# Replacements in a nanobody against ArsD

A helix-borne methionine, surrounded by four binder side chains, marked the site on the target, the arsenical resistance operon transcriptional repressor ArsD from Spirochaetota. All structures and outcomes here were computed, and none was measured experimentally.

Target sequence: MSEKTPIEVYGHADELVCAGCEGHGCGDCAPGEKAPVGMLVEQFRQLLEKSELAGSYAVEFFESTPENLARNPDVERLLSMAKLEPVICFDRKIAYMGGFSPSGLLDELRKKTRG

Starting nanobody: DVQLVESGGGLVQPGGSLRLSCAASGFTFSPFFMGWFRQAPGKEREFIGAILISSGNPFYAVSEKGRFTISRDNSKNTLYLQMNSLRPEDTAVYYCAALGRDPETGPLEDYWGQGTLVTVSS

Here is the predicted structure of the unmutated complex.
């Protein structure tokens, strides 16, 4: 069985965040461009499953509780400094924060796969 | 050694504008982000916004409501905070900060400037 590369999302499932930026968190968007993090994670799973990258990544969502944050000390320290949820990690390393665009994130993964 | 030096603070009337600068030097690695925080007397430090260094995209705390703009001059390692429509409640010490990991030494490190005072008063 091939191992999948983890993608971790730390945040709050019901929190409304910017969804319209190019796979990066963005600082400003219209209220109608926001969606709950939990919904965005599920949308991303669906996009990933339909793509050429299906089976390559395992997407996990963690509520930002003290127990879950202890899983990744870098995320824990970042969030102690600022409210930057959601935090998205590729292969255990912080990559994005402050927003979540499912289509933009897929495009970023495609760039990493091509090298 | 990484150093962050803020400048541009001062006294400004309500409704005015002010541009803060943060000169960065001594980088031997790229941080995750550079950003602005502020602390009013008797209050906790408050996040204003940051730029994710890999993408150049800014992020803002919702409380800013579009009055502040963060930008970065990549050629000079300088971070800016443009503040418009200033109100007395914006009075605070403003700090530049960076967060990152030296790939050789390991731990995640935060770097802070000394702060620059902004006073908004008639």
């Amino acid at each position: 069985m091939s191992e999948k590369t983890p993608i971790e999302v730390y945040g709050h499932a019901d929190e409304l965040v910017c969804a319209g930026c190019e796979g990066h968190g963005c600082g400003d968007c219209a209220p109608g461009e926001k969606a709950p993090v939990g919904m965005l994670v599920e949308q991303f799973r669906q996009l990933l499953e339909k793509s050429e990258l299906a089976g390559s990544y395992a997407v996990e969502f963690f509520e930002s509780t003290p127990e879950n944050l202890a899983r990744n000390p870098d995320v824990e320290r970042l969030l102690s400094m600022a409210k930057l949820e959601p935090v998205i990690c590729f292969d255990r390393k912080i990559a994005y924060m402050g927003g979540f665009s499912p289509s933009g994130l897929l495009d970023e993964l495609r760039k990493k796969t091509r090298g | 050694d990484v150093q962050l030096v803020e400048s541009g603070g001062g006294l400004v009337q309500p409704g005015g504008s002010l541009r803060l600068s943060c000169a960065a030097s001594g980088f031997t690695f790229s941080p995750f982000f550079m950003g602005w925080f502020r602390q009013a007397p008797g209050k906790e430090r408050e996040f204003i916004g940051a730029i994710l260094i890999s993408s150049g995209n800014p992020f803002y705390a919702v409380s800013e409501k579009g009055r502040f703009t963060i930008s970065r001059d990549n050629s000079k390692n300088t971070l800016y905070l443009q503040m418009n429509s200033l109100r007395p409640e914006d009075t605070a010490v403003y700090y530049c900060a960076a967060l990152g990991r030296d790939p050789e030494t390991g731990p995640l490190e935060d770097y802070w400037g000394q702060g620059t005072l902004v006073t908004v008063s008639s």

Numbering is sequential along each chain, and every replacement was in the binder.

## L52K+L99R+R101D

Binder Leu52, in CDR2, lay against target Tyr96. In CDR3, Leu99 touched target Leu78 and Met81, and Arg101 formed a salt bridge with target Asp74. With L52K+L99R+R101D, predicted affinity decreased relative to the start. No reliable pose emerged; charging two hydrophobic contacts and facing Asp74 with an acid were both plausible costs.

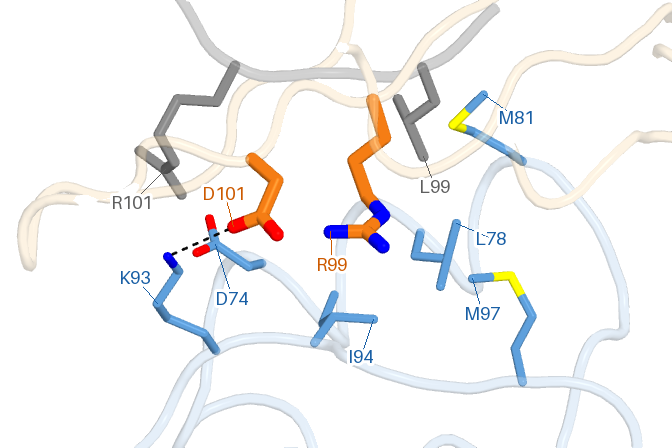
L99R and R101D near target Asp74, Leu78 and Met81, with old side chains gray, new ones orange and target residues blue. Dashes in these pictures mark polar contacts in a single prediction; the discussion ignores those that don't recur across predictions.

## F33L+S54E+P58T

Binder Phe33, in CDR1, rested on target Leu78, while CDR2's Ser54 and Pro58 had no lasting contacts. F33L+S54E+P58T made a tighter predicted partner and became the running best. The pose shifted: Leu33 met target Met97, Thr58 grazed target His24 and Gly25, and Glu54 stayed free. The smaller leucine may have let the binder reseat, though it was not tried alone.

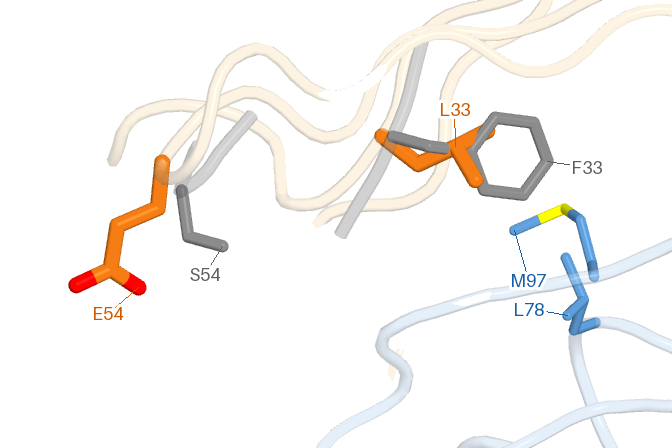
F33L and S54E with target Leu78 and Met97, the old binder overlaid on the new pose.

## R101N+L108N+D110E

In CDR3, Arg101 paired with target Asp74, Leu108 touched Asp74 and made a backbone hydrogen bond to target Arg77, and Asp110 bridged to Arg77 while touching target Met81. Computed against the running best, R101N+L108N+D110E was strongly negative for binding. Both Arg77 links survived, but the Asp74 bridge and the packing by positions 108 and 110 disappeared, probably outweighing binder Phe32's new contact with Asp74.

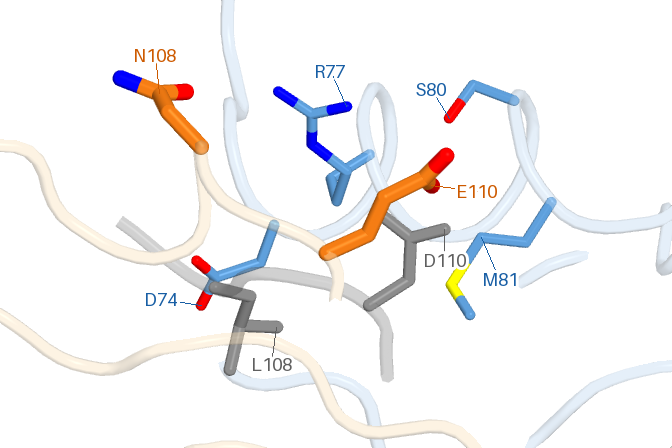
D110E and L108N with target Asp74, Arg77 and Met81.

## F32T+L52D+L108R

Binder Phe32 (CDR1), Leu52 and Leu108 lay against target Ile94, Ala95 and Asp74, respectively. F32T+L52D+L108R greatly weakened the modelled association. In a shifted pose, Thr32 hydrogen-bonded to Asp74, Asp52 brushed target Lys93, and Arg108 met target Pro73 and Arg77. Binder Leu33 and Leu99 each lost a hydrophobic contact, which gains by Phe47 and Phe59 apparently could not offset.

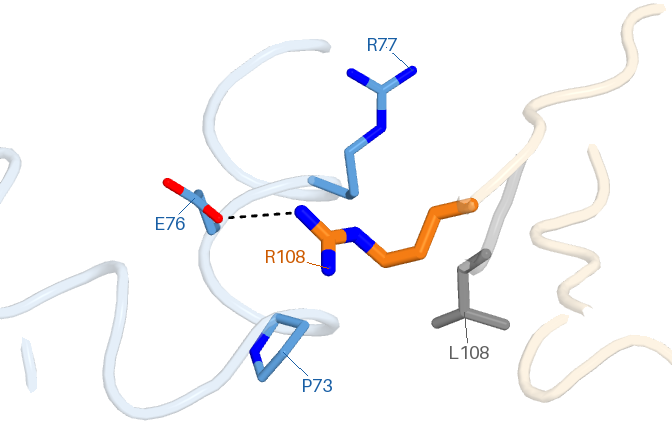
L108R with target Pro73, Glu76 and Arg77, the old binder overlaid on the new pose.

## A97G+L99M+E109D

Binder Leu99 sat against target Arg77, Leu78 and Met81; its CDR3 companions Ala97 and Glu109 skimmed Met81 and Arg77, respectively. A97G+L99M+E109D severely compromised predicted affinity. Without a dependable pose, contacts could not explain this, although glycine may have loosened the base of the loop.

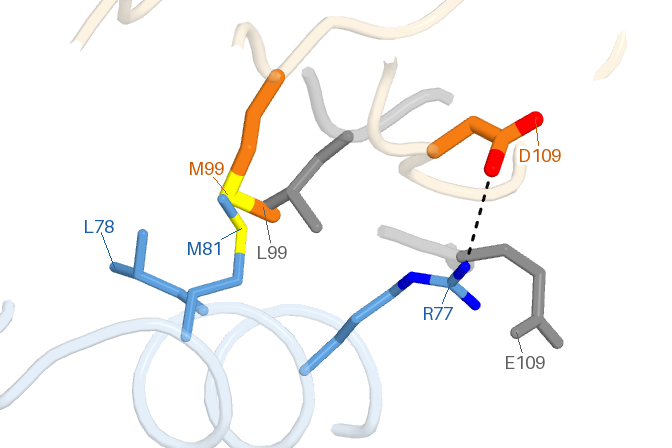
L99M and E109D with target Arg77, Leu78 and Met81.

## L33I+T58Q+E109Q

Binder Leu33 touched target Met97, Thr58 grazed target His24 and Gly25, and Glu109 skimmed target Arg77. With L33I+T58Q+E109Q, predicted affinity roughly matched the running best, which was retained. Ile33 and Gln58 made only light contacts and Gln109 no steady one, suggesting tolerance for mild changes there.

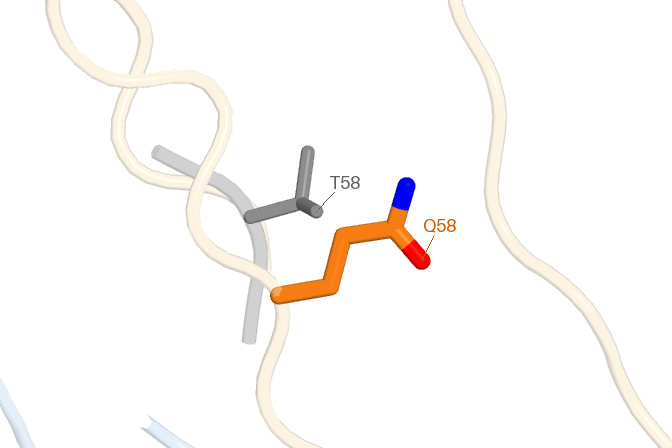
T58Q, with no target residue near enough to draw.

## F32D+T58L+D110W

Binder Phe32 covered target Ile94, Thr58 bordered target His24, and Asp110 engaged target Arg77 and Met81. F32D+T58L+D110W made a far looser predicted partner, which could not be placed reliably. Tryptophan cannot form the Arg77 salt bridge, a likely cost that these combined replacements did not isolate.

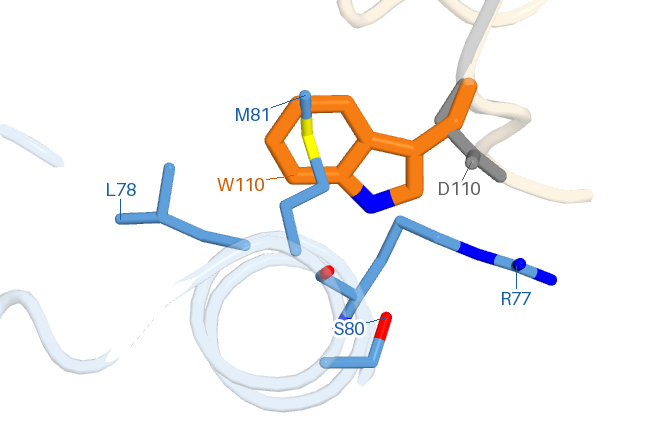
D110W with target Arg77 and Met81, the mutant overlaid on the earlier pose.

## T58Y

Binder Thr58 only just reached target His24 and Gly25. The computed outcome of T58Y was positive for binding, and the mutant became the running best. Tyr58 made a backbone-to-backbone hydrogen bond with His24, while binder Lys65 and Asp110 gained packing against target Asp28 and Arg77, respectively. Tyrosine probably helped settle CDR2 against the target loop, since the new bond did not use its hydroxyl.

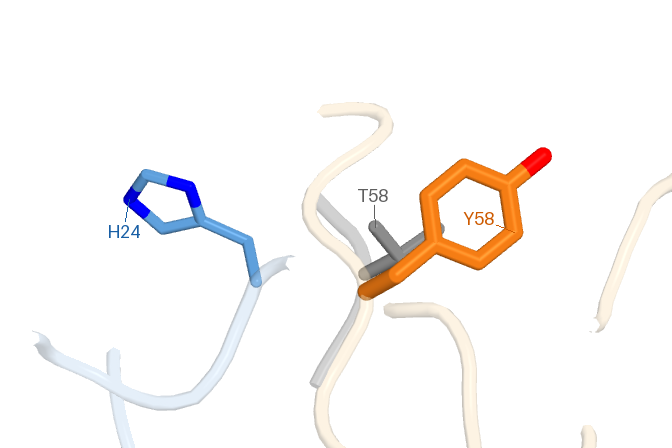
T58Y with target His24.

## F32M+L99M+P107R

Binder Phe32 touched target Ile94, Leu99 touched target Leu78 and Met81, and CDR3's Pro107 grazed target Asp74. Relative to the running best, F32M+L99M+P107R greatly weakened the predicted association. Both methionines kept the old partners, but Arg107 found none. Binder Leu108 lost a backbone bond to Asp74, and Asp110 its packing against target Arg77. Removing proline or lengthening residue 99 may have disturbed CDR3.

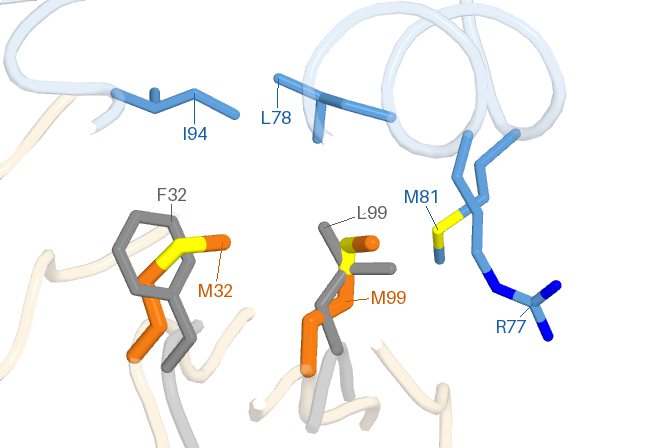
L99M and F32M with target Arg77, Leu78, Met81 and Ile94.

## F32L+L33F+R101Y

Binder Phe32 and Leu33 rested on target Ile94 and Met97, and Arg101 paired with target Asp74. F32L+L33F+R101Y sharply reduced expected affinity. Phe33 added contacts with target Leu78 and Met81, but Leu32 and Tyr101 scarcely reached their partners, and binder Leu108 released Asp74. Extra packing seemingly could not replace the polar links.

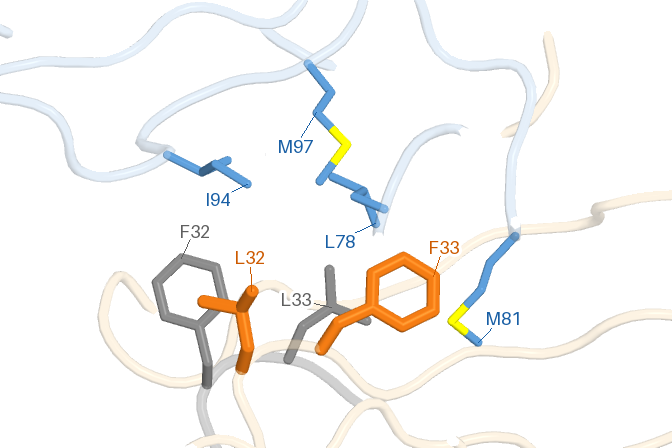
L33F and F32L with target Leu78, Met81, Ile94 and Met97.

## L33E+P107D+L108Y

Binder Leu33 touched target Met97, Pro107 and Leu108 adjoined target Asp74, and Leu108 made backbone bonds to Asp74 and target Arg77. With L33E+P107D+L108Y, predicted affinity fell far below the running best. The pose was uncertain; acids beside hydrophobic Met97 and acidic Asp74 were plausibly unfavorable.

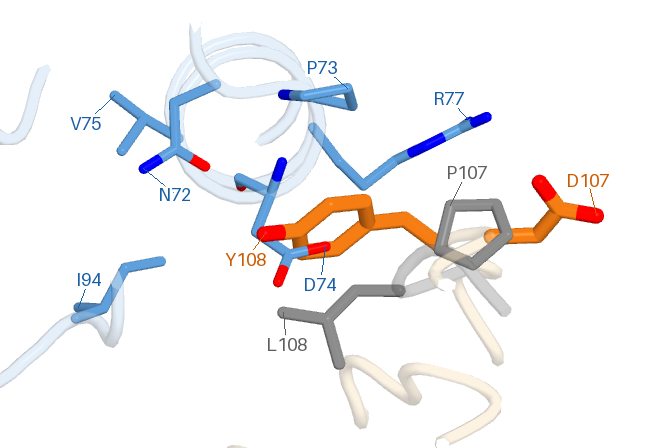
L108Y and P107D with target Pro73, Asp74 and Arg77, the mutant overlaid on the earlier pose.

## F32D+Y58T+F59K

Binder Phe32 covered target Ile94, and Tyr58 bonded to target His24. Phe59, in CDR2, shared a backbone bond with target Gly23 and touched target Gly23, Tyr96 and Met97. F32D+Y58T+F59K made a tighter predicted partner and became the running best.

The pose shifted, leaving Asp32 without steady contact. Thr58 bonded backbone to backbone with target Cys26, while Lys59 lay along target Leu84 and Gly98 and hydrogen-bonded to the latter's backbone. Binder Leu52 gained target Ile94 and Tyr96, and binder Asn57 also met Tyr96. Lysine's long hydrocarbon stem and polar tip may have suited this seating, but no replacement could be credited alone.

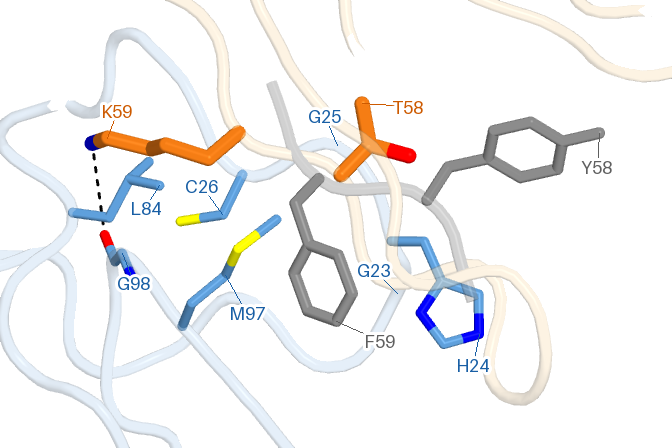
F59K and Y58T with target His24, Cys26, Leu84 and Gly98.

## P107L

Binder Pro107 lightly touched target Asp74. The computed outcome of P107L was essentially flat for binding, so proline stayed. Leu107 brushed target Pro73 and binder Leu33 gained target Leu78, perhaps balancing hydrogen bonds lost by binder Lys59 and Leu108. Proline itself appeared dispensable.

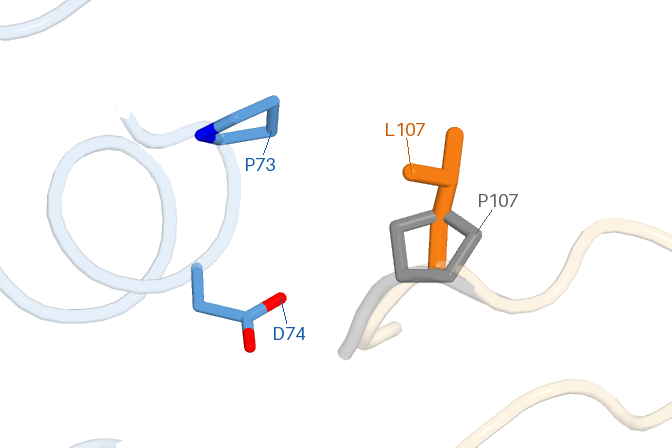
P107L with target Pro73 and Asp74.

## S55R+N57L+R101E

In CDR2, Ser55 grazed target Ala95, and Asn57 touched target Tyr96 and bonded to the target's Met97 backbone; binder Arg101 paired with target Asp74. S55R+N57L+R101E weakened the modelled association. Arg55 hydrogen-bonded to Ala95 and Tyr96 and formed a salt bridge with target Glu108. However, Leu57 kept only the packing and Glu101 lost Asp74, losses that probably outweighed those gains.

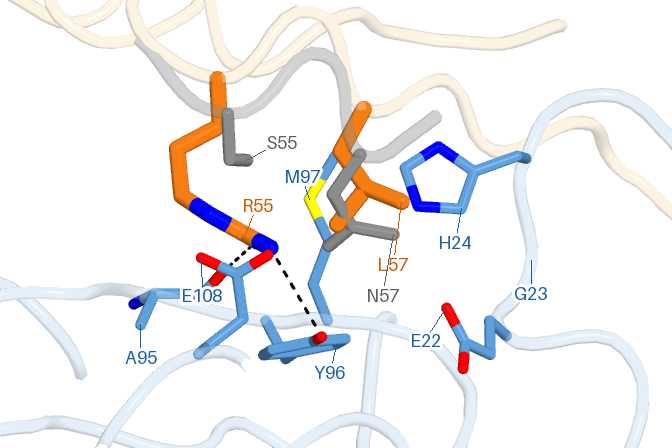
N57L and S55R with target Ala95, Tyr96, Met97 and Glu108.

## L52A+G56Y+L108R

Binder Leu52 spanned target Ile94, Tyr96 and Met97, CDR2's Gly56 had no steady partner, and Leu108 held target Asp74. L52A+G56Y+L108R severely compromised predicted affinity. No trustworthy pose resulted, but alanine was probably too short to cover that hydrophobic strand.

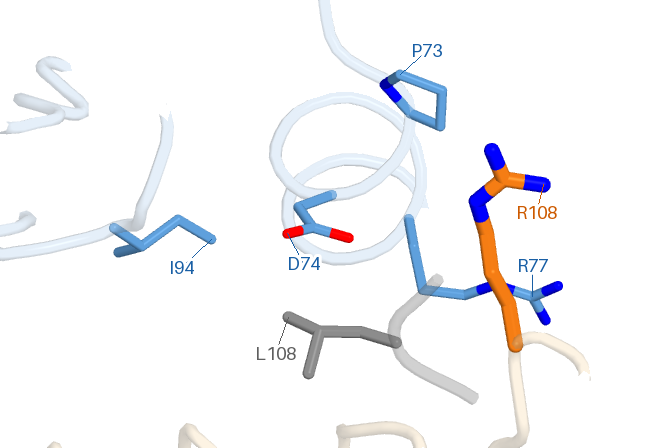
L108R with target Pro73, Asp74 and Arg77, the mutant overlaid on the earlier pose.

## L52I+G56S+L108E

Binder Leu52 again began on the target strand, Gly56 free, and Leu108 against target Asp74. With L52I+G56S+L108E, predicted affinity decreased greatly relative to the running best. Ile52 touched target Ala95, Tyr96 and Met97 but no longer Ile94, and Ser56 stayed free. Glu108 kept backbone bonding yet brought its negative charge close to Asp74, making repulsion a likely contributor.

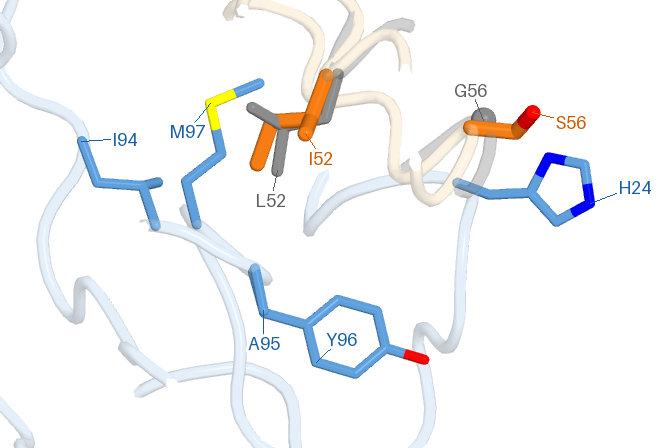
L52I and G56S with target Ile94, Ala95, Tyr96 and Met97.

## What ArsD wants from a binder

The overall best design carried F32D+F33L+S54E+P58T+F59K. It ranked far above the start in predicted binding, with a confidently modelled interface.

Final sequence: DVQLVESGGGLVQPGGSLRLSCAASGFTFSPDLMGWFRQAPGKEREFIGAILIESGNTKYAVSEKGRFTISRDNSKNTLYLQMNSLRPEDTAVYYCAALGRDPETGPLEDYWGQGTLVTVSS

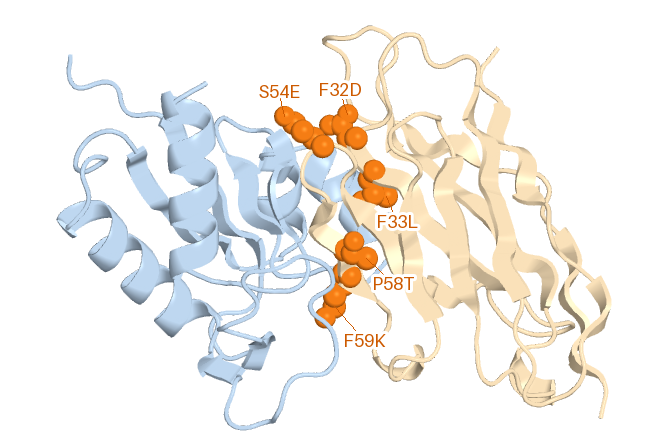
The final complex, with the target pale blue, the binder pale orange and side chains differing from the start as orange spheres.

The predictions favored hydrophobic cover for the target's Leu78, Met81, Ala82 and Leu84, supplied by binder Leu99 and the unvaried framework residues Phe37, Phe47 and Trp112. Binder Leu33 and Leu52 covered the target strand from Ile94 to Met97. Complementary charges completed the helix contact, with binder Arg101 facing target Asp74 and binder Asp110 facing target Arg77, alongside uncharged binder Leu108. In CDR2, the favored pose used Asn57, Lys59 and the main chain of residue 58 to hydrogen-bond with the target backbone.

The predictions argued against removing either salt bridge, placing acids near target Asp74, or replacing binder Leu52, Leu99 or Leu108. Every mutant that did so ranked lower, although each carried several replacements, so individual blame remained an inference.